# Side-chain changes in a minibinder against a Bacillales acyltransferase

The site on this acyltransferase from Bacillales poses a mixed chemical problem. A strand rich in polar side chains lies beside a partly nonpolar helix, and a binder must make up for the water it displaces from both.

Target sequence, possibly a single domain of the protein: MNFKNLLDITLGPRRIFHVTECSICGFEETYYKEPETMEFIGRACANCHSIQRFNFNKSKKDFKD

Starting minibinder, 81 residues: SMFIEQVRPLPDRYMAKLAVENEKEAKKIAKLLEKKIIKKLRKKYGAKIEMKKENDTIKIYIDNAKAFMELLYFVKRLMNQ

All structures here are modeled, so every effect on binding is a prediction rather than a measurement. Each round alters the current lead, the best design so far, which is initially the starting sequence. Changes always refer to binder residues.

## Round 1: V20F

V20, on the binder's second strand, grazes target F63. Placed in the current lead, V20F is predicted to leave binding about where it was. The new ring finds no lasting partner, and binder F3 and E21 lose contact with target F63. The change is not kept.

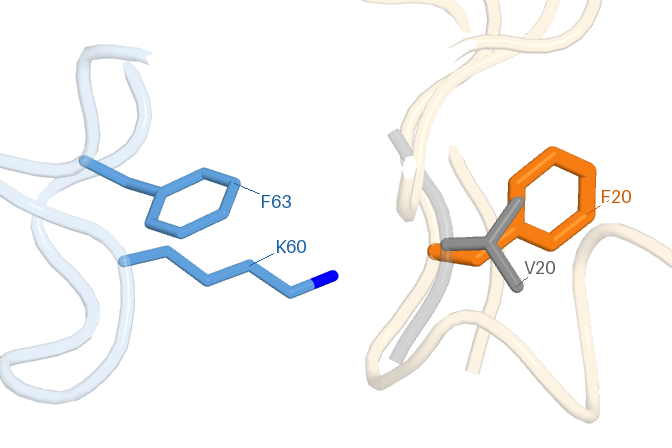
V20F near target K60 and F63, with the old side chain gray, the new one orange and target residues blue. These views use one predicted model apiece and draw its polar contacts as dashes; the text goes by what most predictions agree on, which may be fewer bonds.

## Round 2: F3W

The F3W change enlarges a first-strand ring that rests against target R53, N55 and F63. The predicted outcome for binding is essentially no change. Tryptophan retains target R53 and N55, while both it and binder E21 lose target F63, suggesting that those lost contacts matter little. The lead stands.

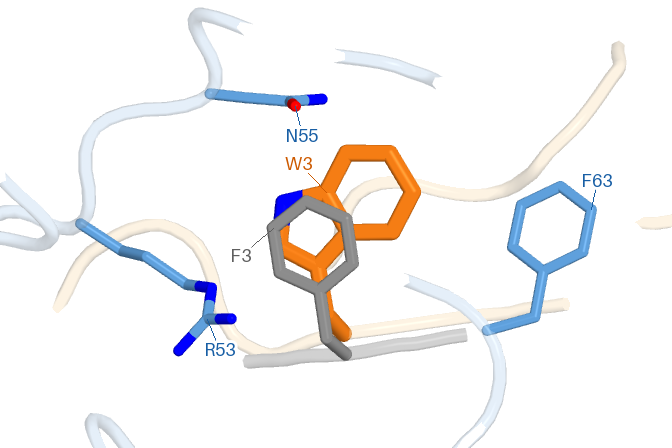
F3W with target R53, N55 and F63.

## Round 3: L72E

L72, on the binder's second helix, lies against target I9. The L72E change sharply decreases predicted affinity, and no reliable bound arrangement emerges. A likely cause is the cost of stripping water from a carboxylate beside a hydrocarbon side chain.

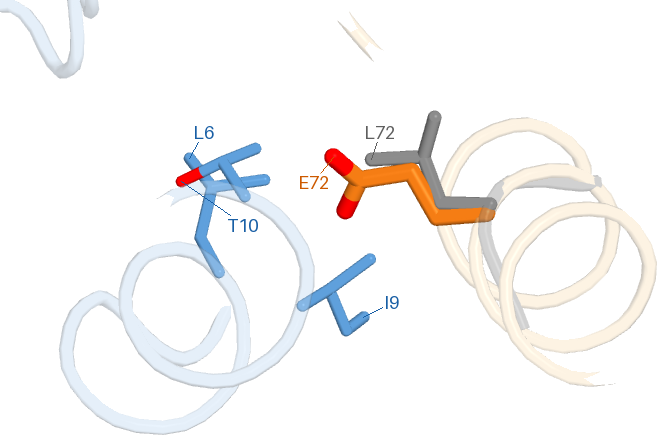
L72E overlaid on the earlier pose, with target L6, I9 and T10.

## Round 4: F3M, Q6E and V20F

Binder F3 contacts target R53, N55 and F63, first-strand Q6 hydrogen-bonds to target Q52, and V20 skims target F63. There is reason to expect that F3M, Q6E and V20F together make binding neither stronger nor weaker. Methionine keeps only target N55, glutamate brushes target I51, and the new ring brushes target F63. Binder V7 also stops packing against target I51. The sparser contacts do not explain the even result, and the lead is retained.

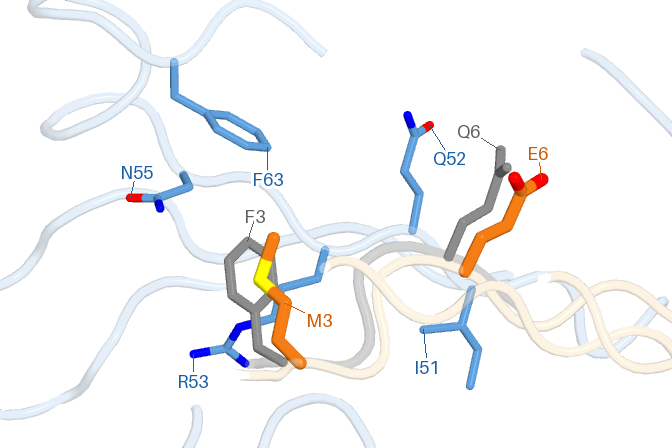
F3M and Q6E with target I51, Q52, R53, N55 and F63.

## Round 5: T57D

T57, on the binder's fourth strand, has no persistent target contact. Introducing T57D leaves computed binding much as it was. Aspartate only just reaches target K60, probably too loosely for the opposite charges to help, and is not carried forward.

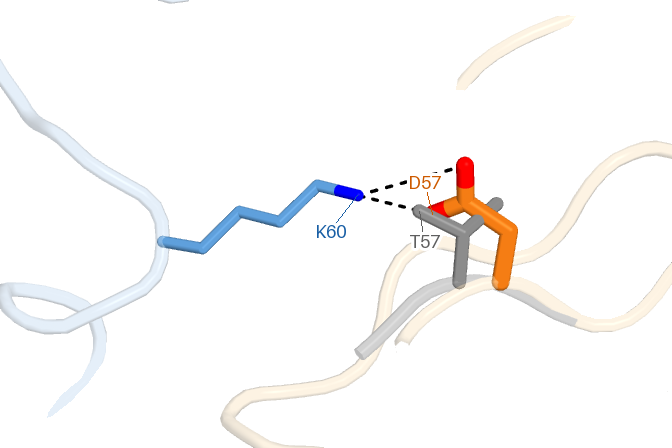
T57D with target K60.

## Round 6: E5L

The E5L change is made in the first strand, where E5 pairs backbone to backbone with target R53. The predicted outcome is an improvement in binding, and this variant becomes the current lead.

Leucine preserves the pairing while the binder shifts. Binder F3 trades its packing against target R53, N55 and F63 for a backbone hydrogen bond with N55. Binder I4 gains target F54, and binder Q6 hydrogen-bonds to target S50. A nonpolar side chain plausibly lets the strand settle into more extensive pairing.

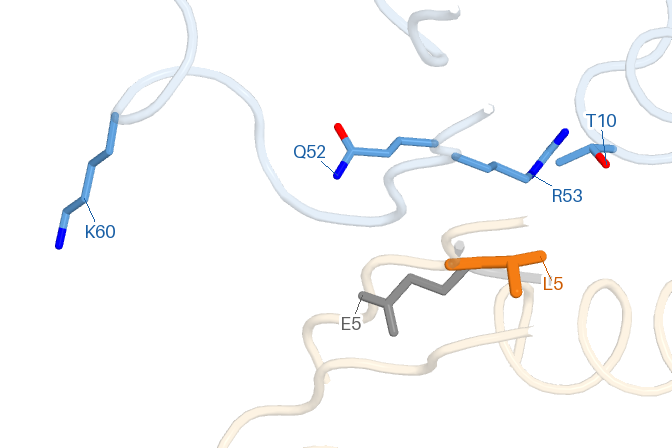
E5L with target T10, Q52, R53 and K60.

## Round 7: M69I

In the new lead, second-helix M69 touches target M1 and I9. The M69I change does not appreciably alter modeled affinity. Isoleucine reaches the same partners, so either nonpolar shape seems adequate. Methionine stays.

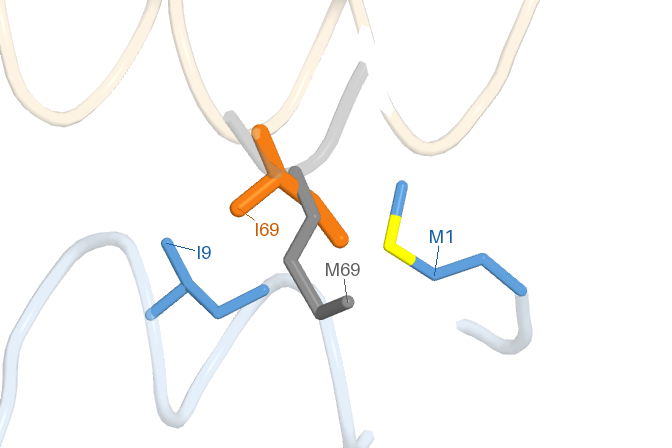
M69I with target M1 and I9.

## Round 8: L5N

Binder L5 pairs with the backbone of target R53. L5N is expected to make binding much weaker. Asparagine keeps that pairing and adds a backbone hydrogen bond to target Q52, but the binder moves and forfeits the contacts gained in round 6. Binder F3 returns to target R53 and F63, and binder I4 to target T10. This reversal suggests that a polar residue here favors the original seating.

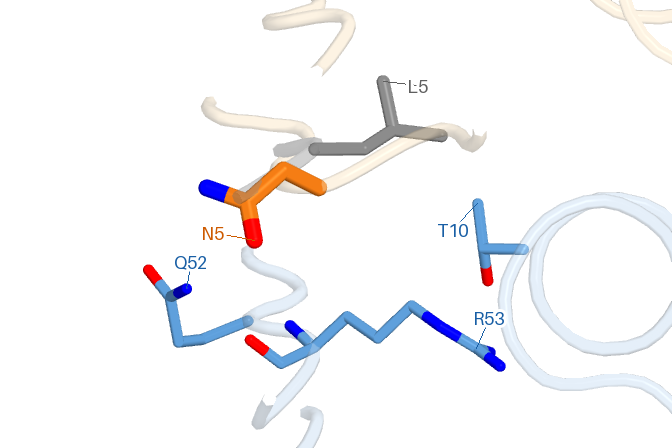
L5N with target T10, Q52 and R53.

## Round 9: F3S

Binder F3 now shares a backbone hydrogen bond with target N55. In the current lead, F3S shifts predicted binding very unfavorably, leaving no dependable model of the complex. Serine could make the same backbone bond, so the problem may be lost nonpolar bulk or weaker strand preference. Both ideas fit the earlier tolerance of tryptophan and methionine.

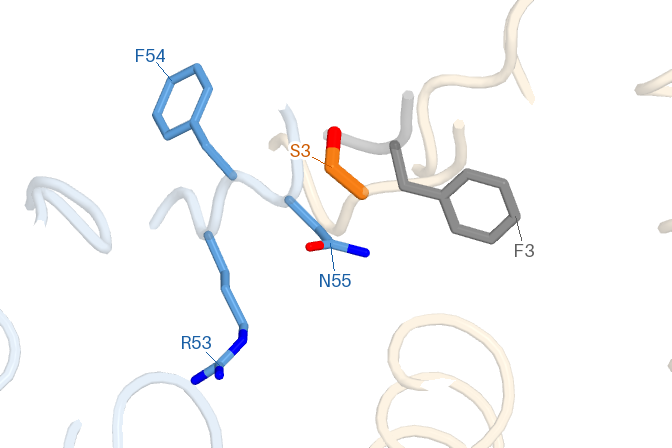
F3S superimposed on the earlier pose, with target R53, F54 and N55.

## Round 10: M79L

The M79L change alters a second-helix residue that lies across target R53, F54 and N55 and makes a backbone hydrogen bond to N55. The computed outcome is a decline in binding. Leucine merely grazes target F56, and binder K76 loses target R53. Methionine's longer, unbranched chain apparently reaches a surface that leucine cannot.

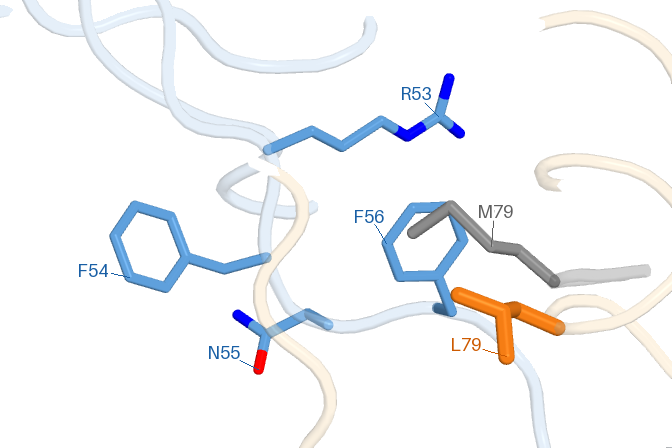
M79L with target R53, F54, N55 and F56.

## Round 11: F3M, V7I and N22S

Binder F3 pairs with target N55, while first-strand V7 pairs with target I51 and nestles against target L6 and T10. N22, in a binder loop, has no stable target partner. Together, F3M, V7I and N22S greatly decrease predicted affinity.

The backbone bonds survive, but isoleucine loses target L6, as does binder P9. Hydrogen bonds from binder Q6 to target S50 and binder Y14 to target M1 also disappear. Crowding at position 7 is plausible, although no change is isolated.

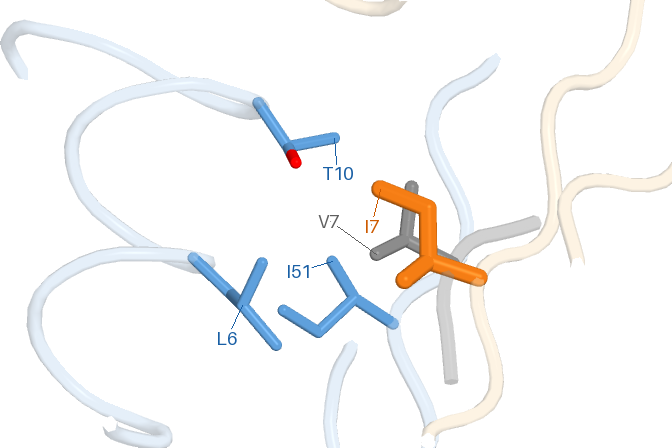
V7I with target L6, T10 and I51.

## Round 12: L5A, L72K and Y73R

Binder L5 pairs with target R53, and second-helix L72 and Y73 both cover target I9. There is reason to expect that L5A, L72K and Y73R make binding far weaker. The variant cannot be placed reliably. New charges around target I9 could be responsible, as could the smaller side chain at position 5.

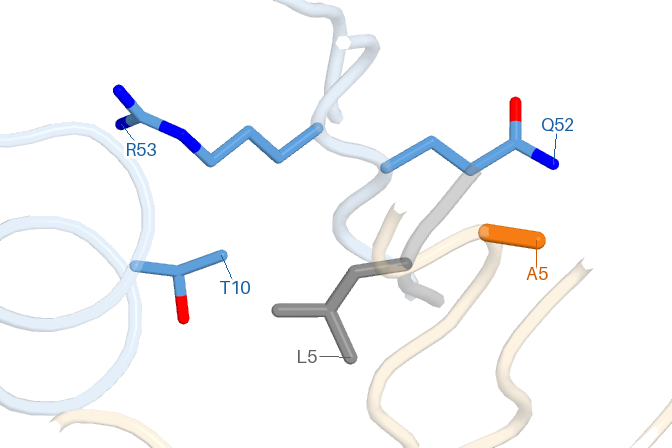
L5A overlaid on the earlier pose, with target T10, Q52 and R53.

## Round 13: S1T, L5M and Y73K

The binder's terminal S1 brushes target N55, its L5 pairs with target R53, and its Y73 leans on target I9. Placed in the current lead, S1T, L5M and Y73K shift modeled binding unfavorably. Threonine and methionine preserve the earlier contacts, whereas lysine scarcely reaches target I9. Reduced cover there may contribute, though the other changes cannot be excluded.

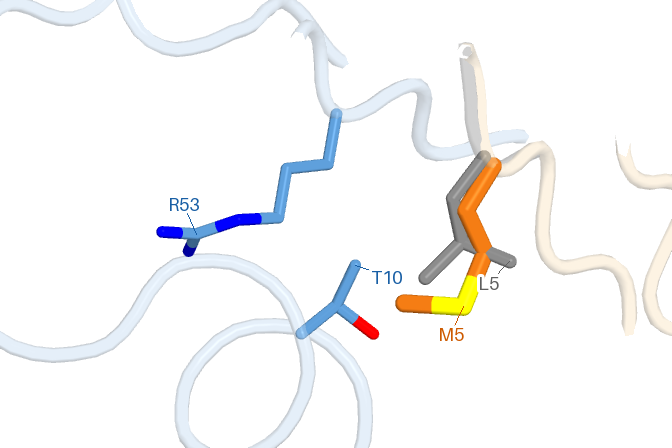
L5M with target T10 and R53.

## Round 14: I4Q

The I4Q change replaces a first-strand residue resting on target F54. The predicted result is a decline in binding. Glutamine still meets that ring, but binder R8 loses target S50. An amide probably suits the aromatic surface less well than a branched hydrocarbon does.

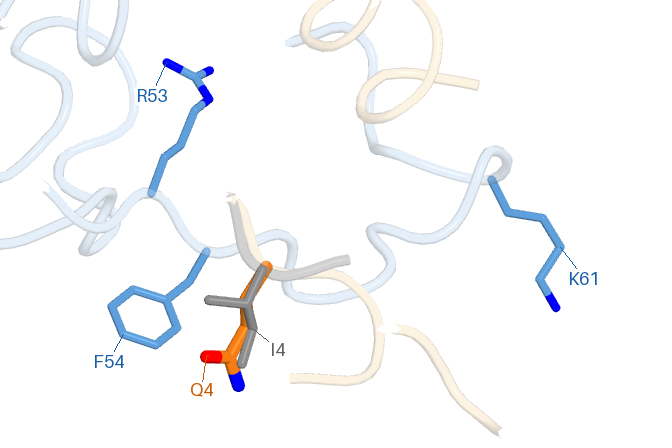
I4Q with target R53, F54 and K61.

## Round 15: V7L

Binder V7 sits against target L6 and T10 while pairing with target I51. The V7L change greatly lowers computed affinity, and no trustworthy pose results. Alongside round 11, this suggests a space that fits valine and has little room for an extra carbon.

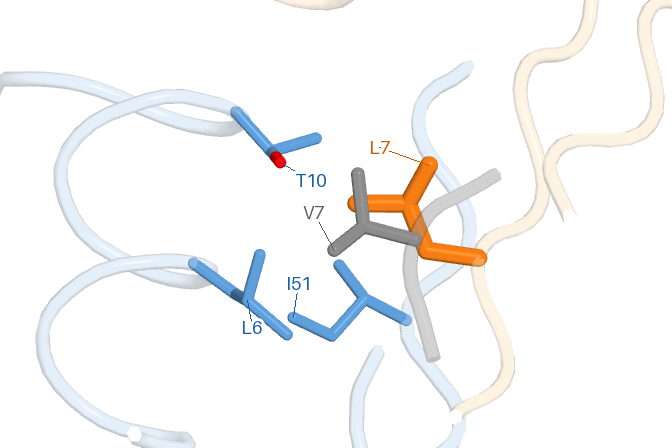
V7L superimposed on the earlier pose, with target L6, T10 and I51.

## Round 16: I4V, Q6G and R8W

Along the binder's first strand, I4 meets target F54, Q6 hydrogen-bonds to target S50 and touches target Q52, and R8 rests on target S50. I4V, Q6G and R8W are together expected to weaken binding.

Valine and tryptophan keep the old partners and add target F63, and binder M2 gains a backbone hydrogen bond to target N55. Glycine, however, only skims target I51 and Q52. Its flexibility and lost hydrogen bond may outweigh the gains, but the effects cannot be separated.

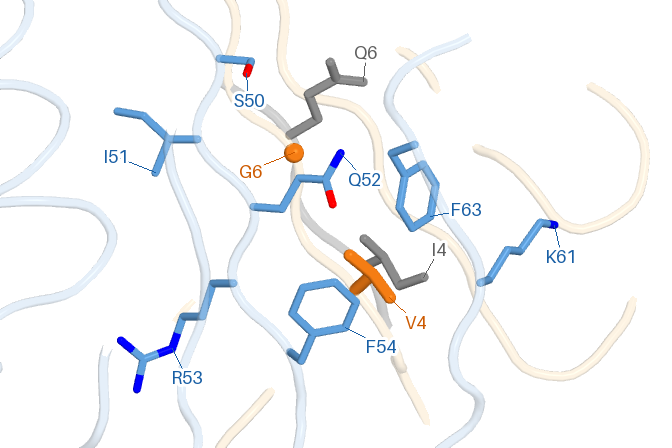
I4V and Q6G with target S50, I51, Q52, R53, F54, K61 and F63.

## Round 17: Y14W

Y14, on the binder's second strand, lies against target M1 and hydrogen-bonds to its backbone. In the current lead, Y14W shifts predicted binding unfavorably. Tryptophan retains the packing without the bond, which points to a useful role for the tyrosine hydroxyl.

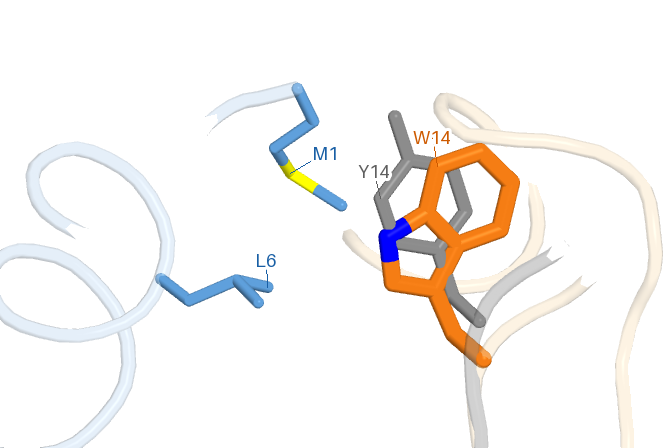
Y14W with target M1 and L6.

## Round 18: R8K, L72I and K76R

The changes R8K, L72I and K76R are made together. Binder R8 contacts target S50, and binder L72 contacts target I9. Second-helix K76 hydrogen-bonds to the backbone of target I9 and lies against target T10 and the similarly charged R53. The predicted outcome is a large improvement in binding, and the variant becomes the current lead.

Lysine leaves target S50 and lightly touches target C48, H49 and D65. Isoleucine and arginine keep their predecessors' contacts, including the nearby like charge, while binder F68 gains target I9. Snugger packing around that residue may help, but the contacts do not fully explain so large a gain, and no single change can be credited.

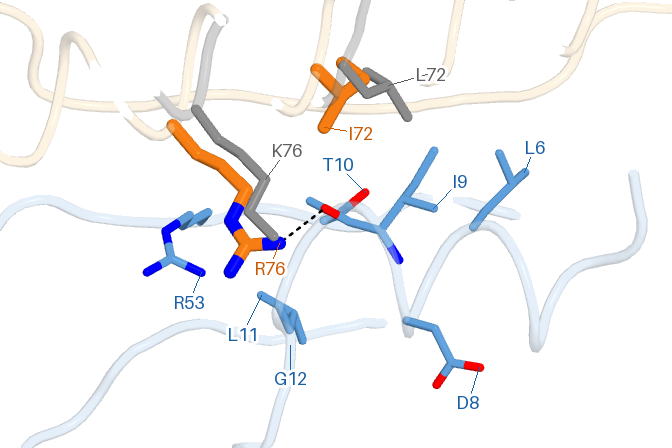
K76R and L72I with target L6, D8, I9, T10, L11, G12 and R53.

## The resulting design and what the target favors

The best design overall carries E5L, R8K, L72I and K76R. It is predicted to bind far better than the start, and its interface is modeled with confidence.

Final sequence: SMFILQVKPLPDRYMAKLAVENEKEAKKIAKLLEKKIIKKLRKKYGAKIEMKKENDTIKIYIDNAKAFMELIYFVRRLMNQ

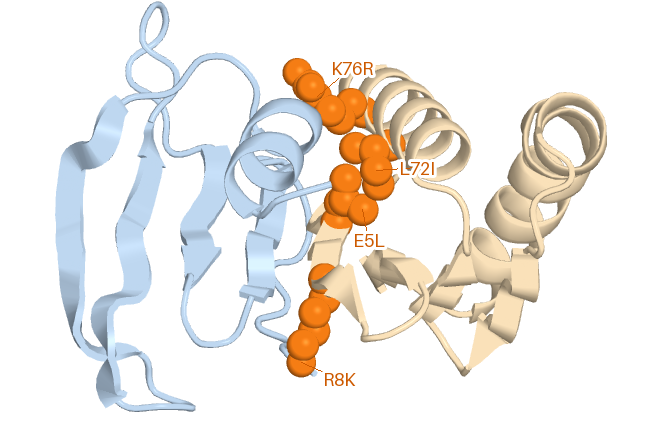
The final complex, with the target pale blue, the binder pale orange and side chains that differ from the start as orange spheres.

The predictions favor a binder strand whose positions 3, 5 and 7 pair with the backbone of target N55, R53 and I51. Side chains matter even where the hydrogen bonds belong to the backbone: position 3 favors nonpolar bulk, position 5 leucine and position 7 valine. Between them, isoleucine at position 4 suits target F54, and glutamine at position 6 reaches target S50.

On the binder's second helix, the models favor nonpolar or aromatic residues at positions 68, 69, 72 and 73 around target I9. A long hydrogen-bond donor at position 76 reaches that residue's backbone, and methionine at position 79 spans target R53 and F54. From the second strand, tyrosine at position 14 bonds to the backbone of target M1.

The predictions argue against charge at binder position 72, and less certainly at 73. They also disfavor polar replacements at positions 3 to 5, extra bulk at 7, tryptophan at 14 and leucine at 79.